# Minibinder mutations against a Devosia DUF167 family protein

Target, a DUF167 family protein from unclassified Devosia, or possibly one domain of it: MPTSFEPTLPWRIDAAGLTLLVRVLPNAGRTALDEIMVLGDGRAALKLRVAAIPDKNKANDAVIAVLAQAMGISRSALRITSGATARLKTLHIAGDGPVLAARLAAALPASRDKTSH

Starting design, a 91-residue minibinder: QFKFKTANYEFEVTLKKLRPSKDKLLAEFEVKVKSKDGKDSPLFEGVRYVRMSEKGFREIFRILNKAYKKGNARAIALVLAALAAAALSQQ

Folding the sequences together gives this model.
Amino acid sequence: MPTSFEPTLPWRIDAAGLTLLVRVLPNAGRTALDEIMVLGDGRAALKLRVAAIPDKNKANDAVIAVLAQAMGISRSALRITSGATARLKTLHIAGDGPVLAARLAAALPASRDKTSH
Amino acid sequence: QFKFKTANYEFEVTLKKLRPSKDKLLAEFEVKVKSKDGKDSPLFEGVRYVRMSEKGFREIFRILNKAYKKGNARAIALVLAALAAAALSQQ
């Protein structure tokens, strides 16, 4: 039996905090957390709207800023660990993993059921 | 109870009890894991425990209570799923 199960959530708790998979999508007019989406390979990612930004460094700063604000944590707790130049990015958020996951889950907008359960 | 999936597995998770334990809280989760191939027999069925600080629990409880007042059932389910995933990883 695996000692760690990976549910269809865009995040995974580890000893140092939380690993989060984000899919960045352009959105004219605002930057905001959106809904959880399932990728073609079955992984879940948090869809994150980012206003059109011509500079990739500013786009990454916007991703970190919106997540930090939504979760009520310091921007210094977040770092991009993979995909800095890609729309699919992996971040690590330092802290108490279970609390971080709860903060993030509560920060998501209300959404319709997308499954039969 | 709620369900969630990974690429290969389905999880069913229920918070059964929450009890004080010394200077921390002990959360008891009932967990069932099935393969995605549709077999009826669970790959794992059992109880898992998560230890958390009183501060951490108060923050999570505050979050759950706020979600409950807003009628945000999805947030409640996601928070419980996160706690269950933590329980599985804290072996």

The site combined a target helix bearing P98, V99, A102, R103 and A105 with strand residues I13 and I36 and a loop carrying F5 and P7. The binder's first helix met the target helix through E59, I60 and I63, with E59 forming a salt bridge to R103. Its second helix stretched from target S111 to P7 and F5, where binder strand residues F11 and V33 also made contact.

Every structure and outcome below was computed, and no binding was measured. Mutations refer to binder residues, and each mutant was built on and compared with the working design, the best found up to that point.

## The second helix and its surroundings

F44E/A86Y was predicted to be advantageous and became the working design. In the second helix, A86 had rested on target I13 alone, whereas the tyrosine also reached P98. Loop position 44 had no lasting contact in either form. A ring spanning two nonpolar residues is the likelier source of the gain, although the mutations were not separated.

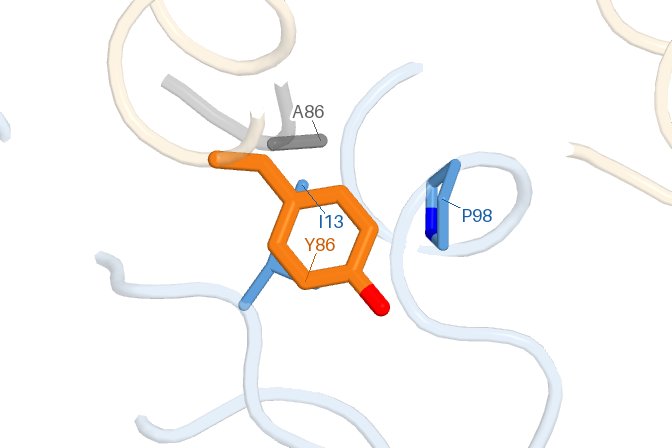
A86Y beside target I13 and P98, with the old side chain gray, the new one orange and target residues blue, as in all close-ups. Here and below, any dashes link polar atoms that lie close in one sampled model; some don't hold up in repeat predictions, and the text doesn't count them.

L43Y/N72R was predicted to be neutral and was not kept. Binder loop residue 43 lay on target F5 either way. Where N72 had grazed target A106, arginine hydrogen-bonded to the backbone of A106 and L108 and leaned on A110. However, the binder shifted and its L78 left target A105, which may have offset the new bonds.

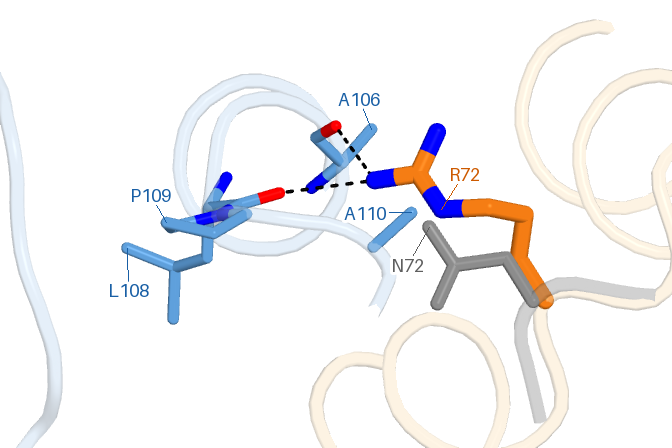
N72R with target A106, L108, P109 and A110.

For F11Y/E59Y, predicted binding was far weaker. Binder strand residue 11 lost its contact with target P7, while Y59 still touched V99 and R103 but could not form a salt bridge. The binder moved, bringing its P42 onto target P7 and M52 onto P98 while pulling L43 off F5. Either tyrosine could have been responsible.

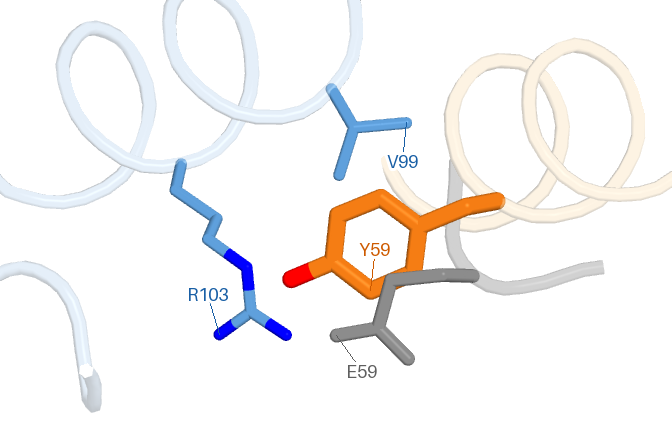
E59Y with target V99 and R103.

A75Y/A82Y was predicted to be strongly deleterious. Both alanines had faced the target from the second helix, A75 brushing A105 and A106, and A82 brushing L9, W11, I13 and A101. The mutant could not be placed reliably, suggesting that at least one ring had no room.

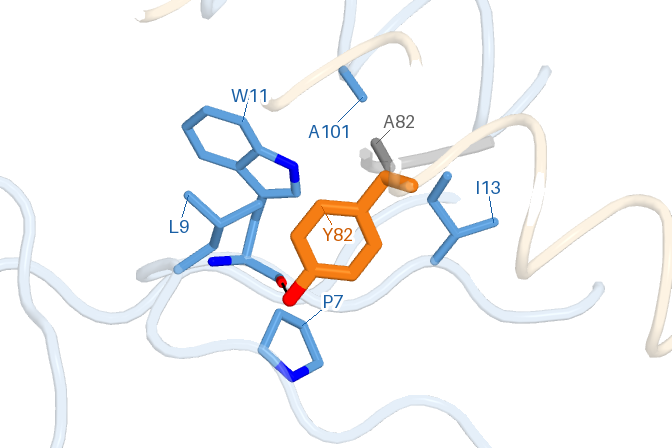
A82Y with target P7, L9, W11, I13 and A101.

## Along the target helix and at the ends of the site

Predicted binding was far stronger for R48Y/G56S/V79I, and all three mutations were carried forward. G56, in the first helix, had only skimmed target D96 and V99, but serine hydrogen-bonded to D96. I79 kept the valine's contact with target A102, and strand position 48 stayed clear of the interface. The binder settled differently, its M52 gaining target P98 as L43 left F5. The hydrogen bond and a better fit against the helix may both have helped, but no mutation was isolated.

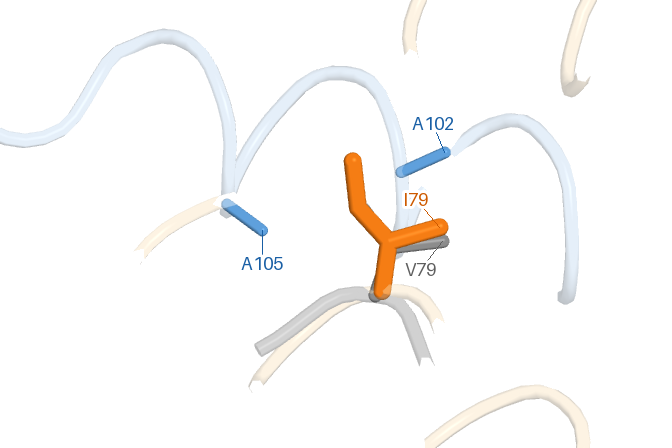
V79I with target A102 and A105.

Y68R/G71Y was predicted to be tolerated, leaving the working design unchanged. These positions, in the first helix and the following loop, made no persistent target contact before or after, consistent with the lack of effect.

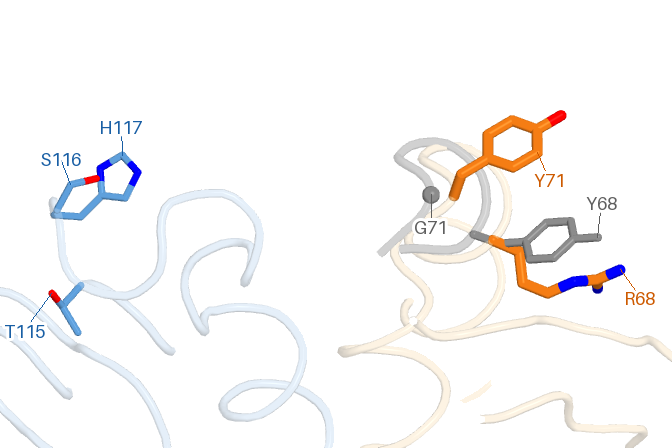
G71Y and Y68R with target T115, S116 and H117.

T6M/S89Q was predicted to be beneficial and was adopted. Strand residue 6 remained away from the target. At the end of the second helix, glutamine hydrogen-bonded to the backbone of target I13, presumably because its amide reached farther than the unengaged serine. Binder E44 also came to rest on target F5, and A81 on P7, so the gain may have been spread over several contacts.

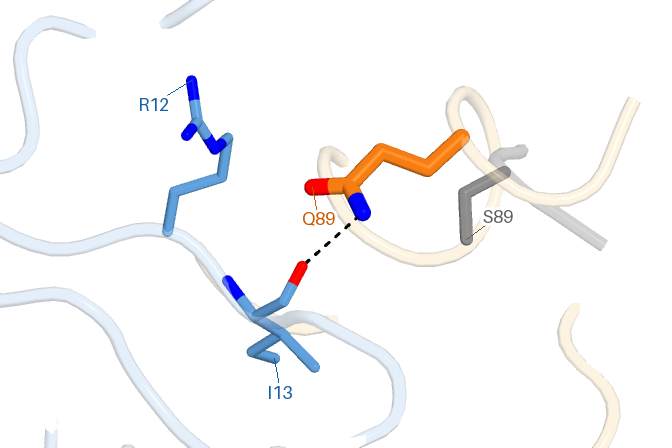
S89Q with target R12 and I13.

S56N/Q89A was predicted to be neutral and was set aside. N56 lay against target D96 and V99 in place of the serine's hydrogen bond, A89 lost the bond to I13, and binder E44 left F5. The new packing may have compensated, but neither hydrogen bond appeared indispensable.

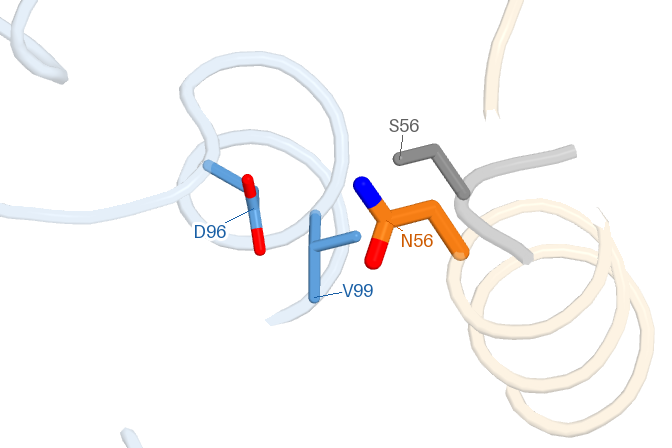
S56N with target D96 and V99.

## The rim of the interface

Predicted binding was weaker with S35R/G46R. Loop residue 35 stayed out of contact, and strand residue 46, previously unengaged, only grazed target T3. The binder shifted, but the contacts offered no clear explanation for the loss.

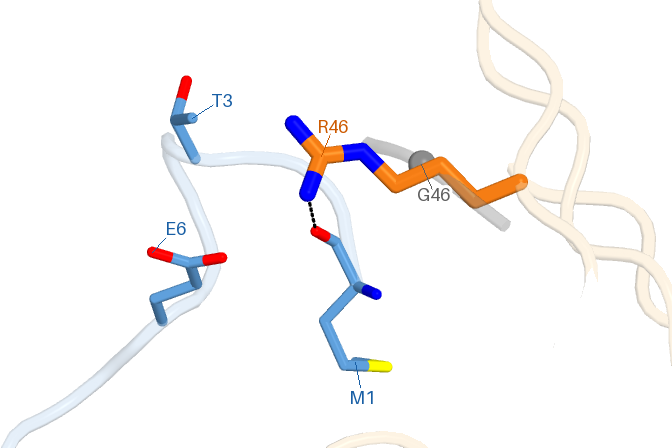
G46R with target M1, T3 and E6.

S35R/A67L was predicted to be damaging. Leucine in the first helix reached target A106, which alanine had not. Binder P42 gained target P7, and L83 replaced M52 against P98. R35 again touched nothing steadily. Its presence in both weaker mutants made it suspect, although it was never tested alone.

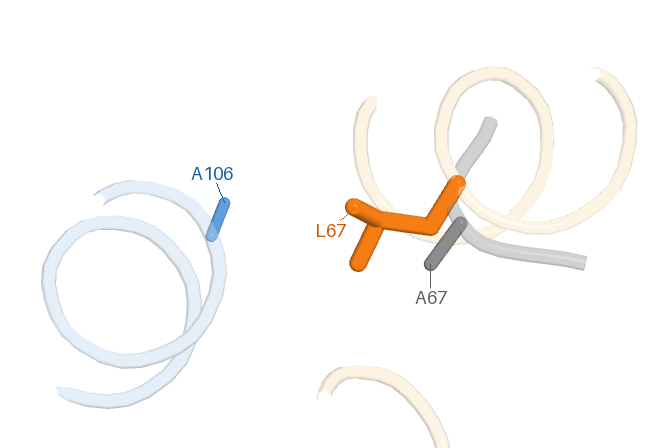
A67L with target A106.

## The central helices and flanking loops

P42Y/I79Y gave far weaker predicted binding. Loop residue 42 traded a slight touch on target P7 for one on F5, and Y79 spread from A102 onto A101. The binder was displaced: its I60 gained A102, but M52 lost P98 and Q89 lost its bond to I13. A position that accommodated valine and isoleucine was probably too confined for a ring.

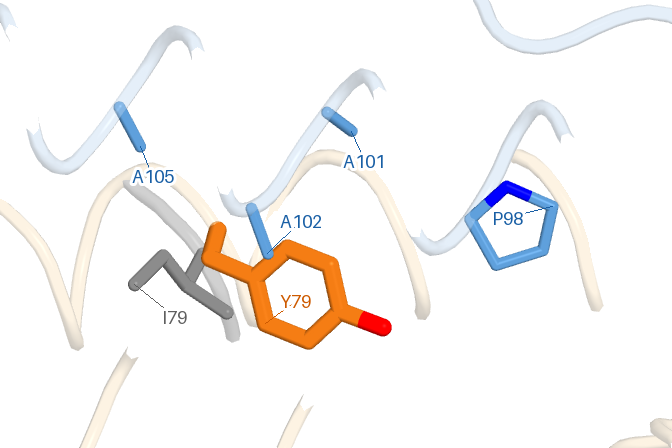
I79Y with target P98, A101, A102 and A105.

G71Q/A82V/Q89F was predicted to be deleterious. Residue 71 remained unengaged, and F89 gave up the bond to target I13 without finding another contact. V82 added target P98 and A101 to the alanine's contact with W11. Since tyrosine here had also been part of a weaker mutant, and alanine at 89 had been tolerated, crowding at 82 was a plausible cause, though F89 could have contributed.

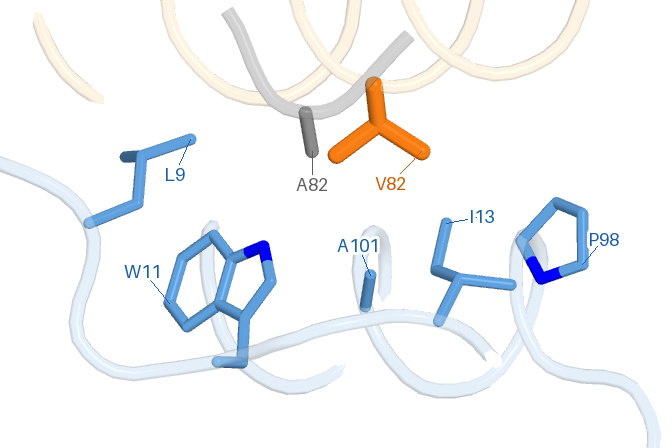
A82V with target L9, W11, I13, P98 and A101.

With N72I/Y86L, predicted binding was weaker. I72 lost the asparagine's glancing contact with target A110, while L86 still touched I13 and P98. Binder I60 gained target A102, but M52 left P98 and R74 left S111. Leucine may have filled the space less well than tyrosine, or the loop may have needed a polar residue.

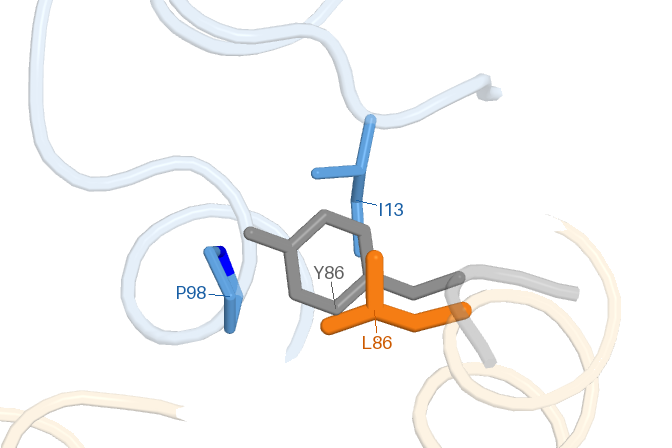
Y86L with target I13 and P98.

E59W/A84F was predicted to be damaging. Tryptophan kept the contact with target V99 but lost the salt bridge to R103. In the second helix, A84 had sat against target F5, whereas phenylalanine made no stable contact. Each larger side chain thus cost an interaction, and either could explain the result.

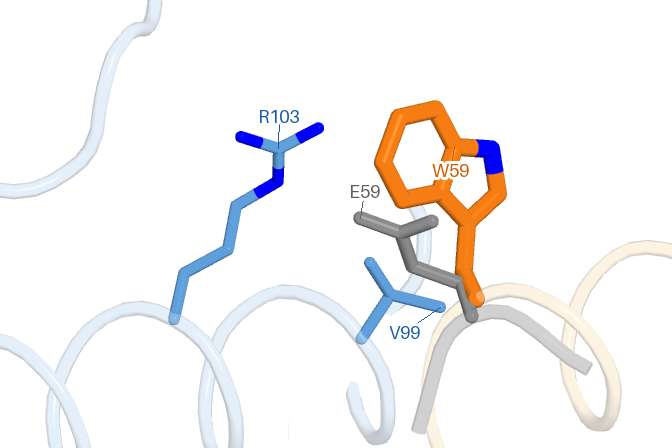
E59W with target V99 and R103.

I60T/A81G was predicted to be tolerated but was not retained. T60 only brushed target P98, V99 and A102, where isoleucine had pressed on the first two. G81 lost the alanine's packing on target P7 and L9, just grazing L9. These nonpolar contacts seemed to contribute little.

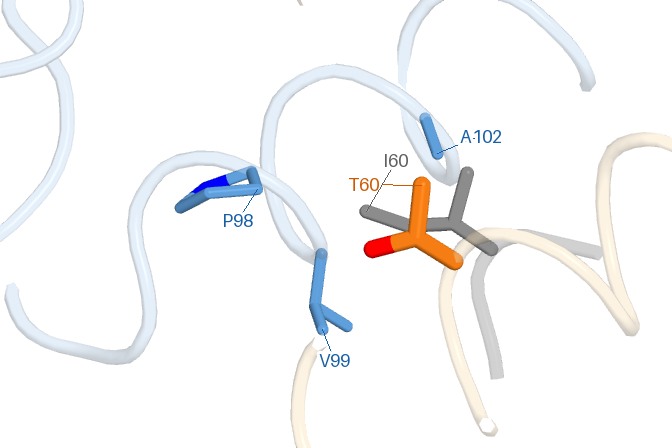
I60T with target P98, V99 and A102.

Predicted binding was weaker for E44D/K70N/L78N. The shorter D44 lost target F5, and residue 70 made no steady contact in either form. N78 lay against target A105 instead of I36, and binder R74 left S111. Placing a polar amide on this nonpolar surface was a likely cost, since losing the contact between E44 and F5 had been tolerated earlier.

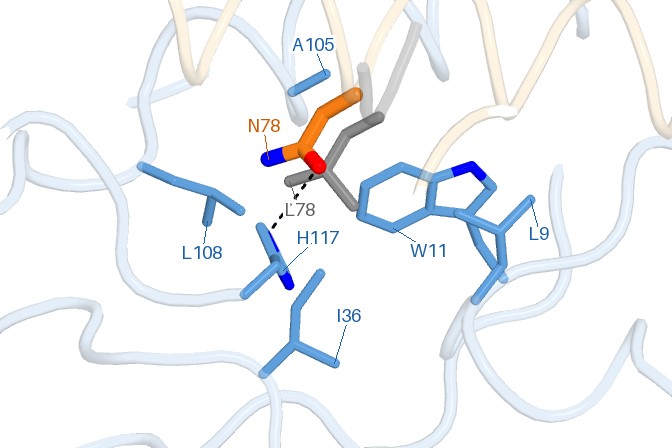
L78N with target L9, W11, I36, A105, L108 and H117.

P42L/E59D/I60L was predicted to be neutral and was not adopted. L42 brushed target T8 and L9 as well as P7, and L60 kept P98 but lost V99. D59 stayed on V99 without bridging to R103. Loss of the salt bridge alone therefore seemed insufficient to explain the weaker mutants with aromatics at 59, where bulk, lost charge or the accompanying mutations may have mattered.

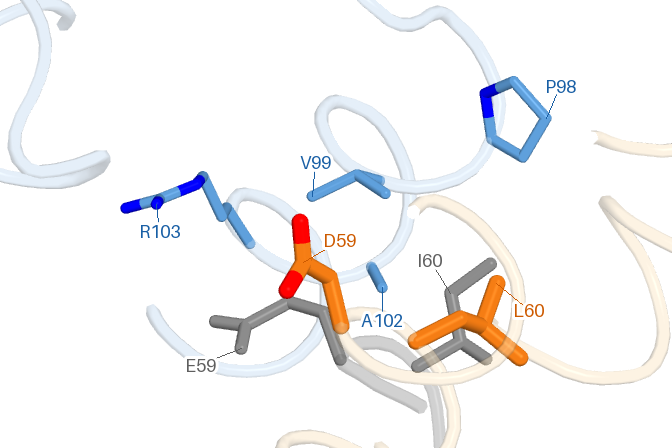
I60L and E59D with target P98, V99, A102 and R103.

## The final design

The best design overall carried T6M/F44E/R48Y/G56S/V79I/A86Y/S89Q. Its predicted binding was far stronger than that of the starting design, and its interface was modelled with confidence.

Final sequence: QFKFKMANYEFEVTLKKLRPSKDKLLAEFEVKVKSKDGKDSPLEEGVYYVRMSEKSFREIFRILNKAYKKGNARAIALILAALAAYALQQQ

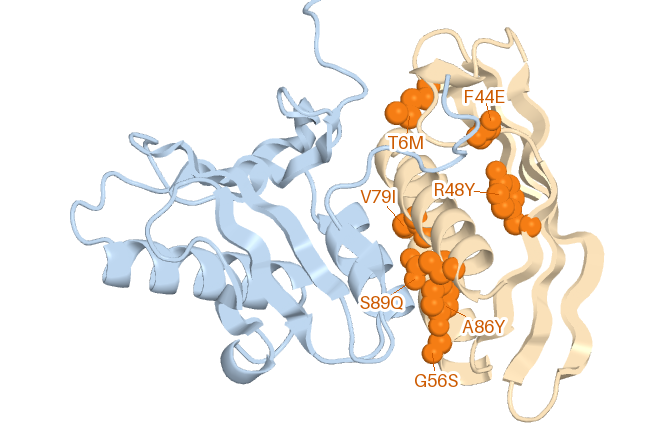
The whole final complex, with the target pale blue, the binder pale orange and side chains that differ from the start as orange spheres.

## What the predictions favored

Because the mutations came in groups, these preferences are inferences. The predictions favored a closely fitted, largely nonpolar second helix, with leucine at 78 on target I36, isoleucine at 79 on A102, and tyrosine at 86 across I13 and P98. Alanine suited 82 against target W11 and 84 against F5, which binder L88 also covered.

Along the target helix, binder M52 lay on P98, and I63, never varied, lay on A102 and R103. Position 59 did best with an acidic residue, even without the salt bridge, while 60 accepted isoleucine, leucine or threonine. At the edges, serine at 56 bonded to target D96 and glutamine at 89 to the I13 backbone, although both were replaceable.

The changes to avoid were larger side chains at 75, 82 and 84, aromatics at 59 and 79, a polar residue at 78 and, tentatively, arginine at 35. Added contacts often brought no predicted benefit, particularly when the binder lost others to make them.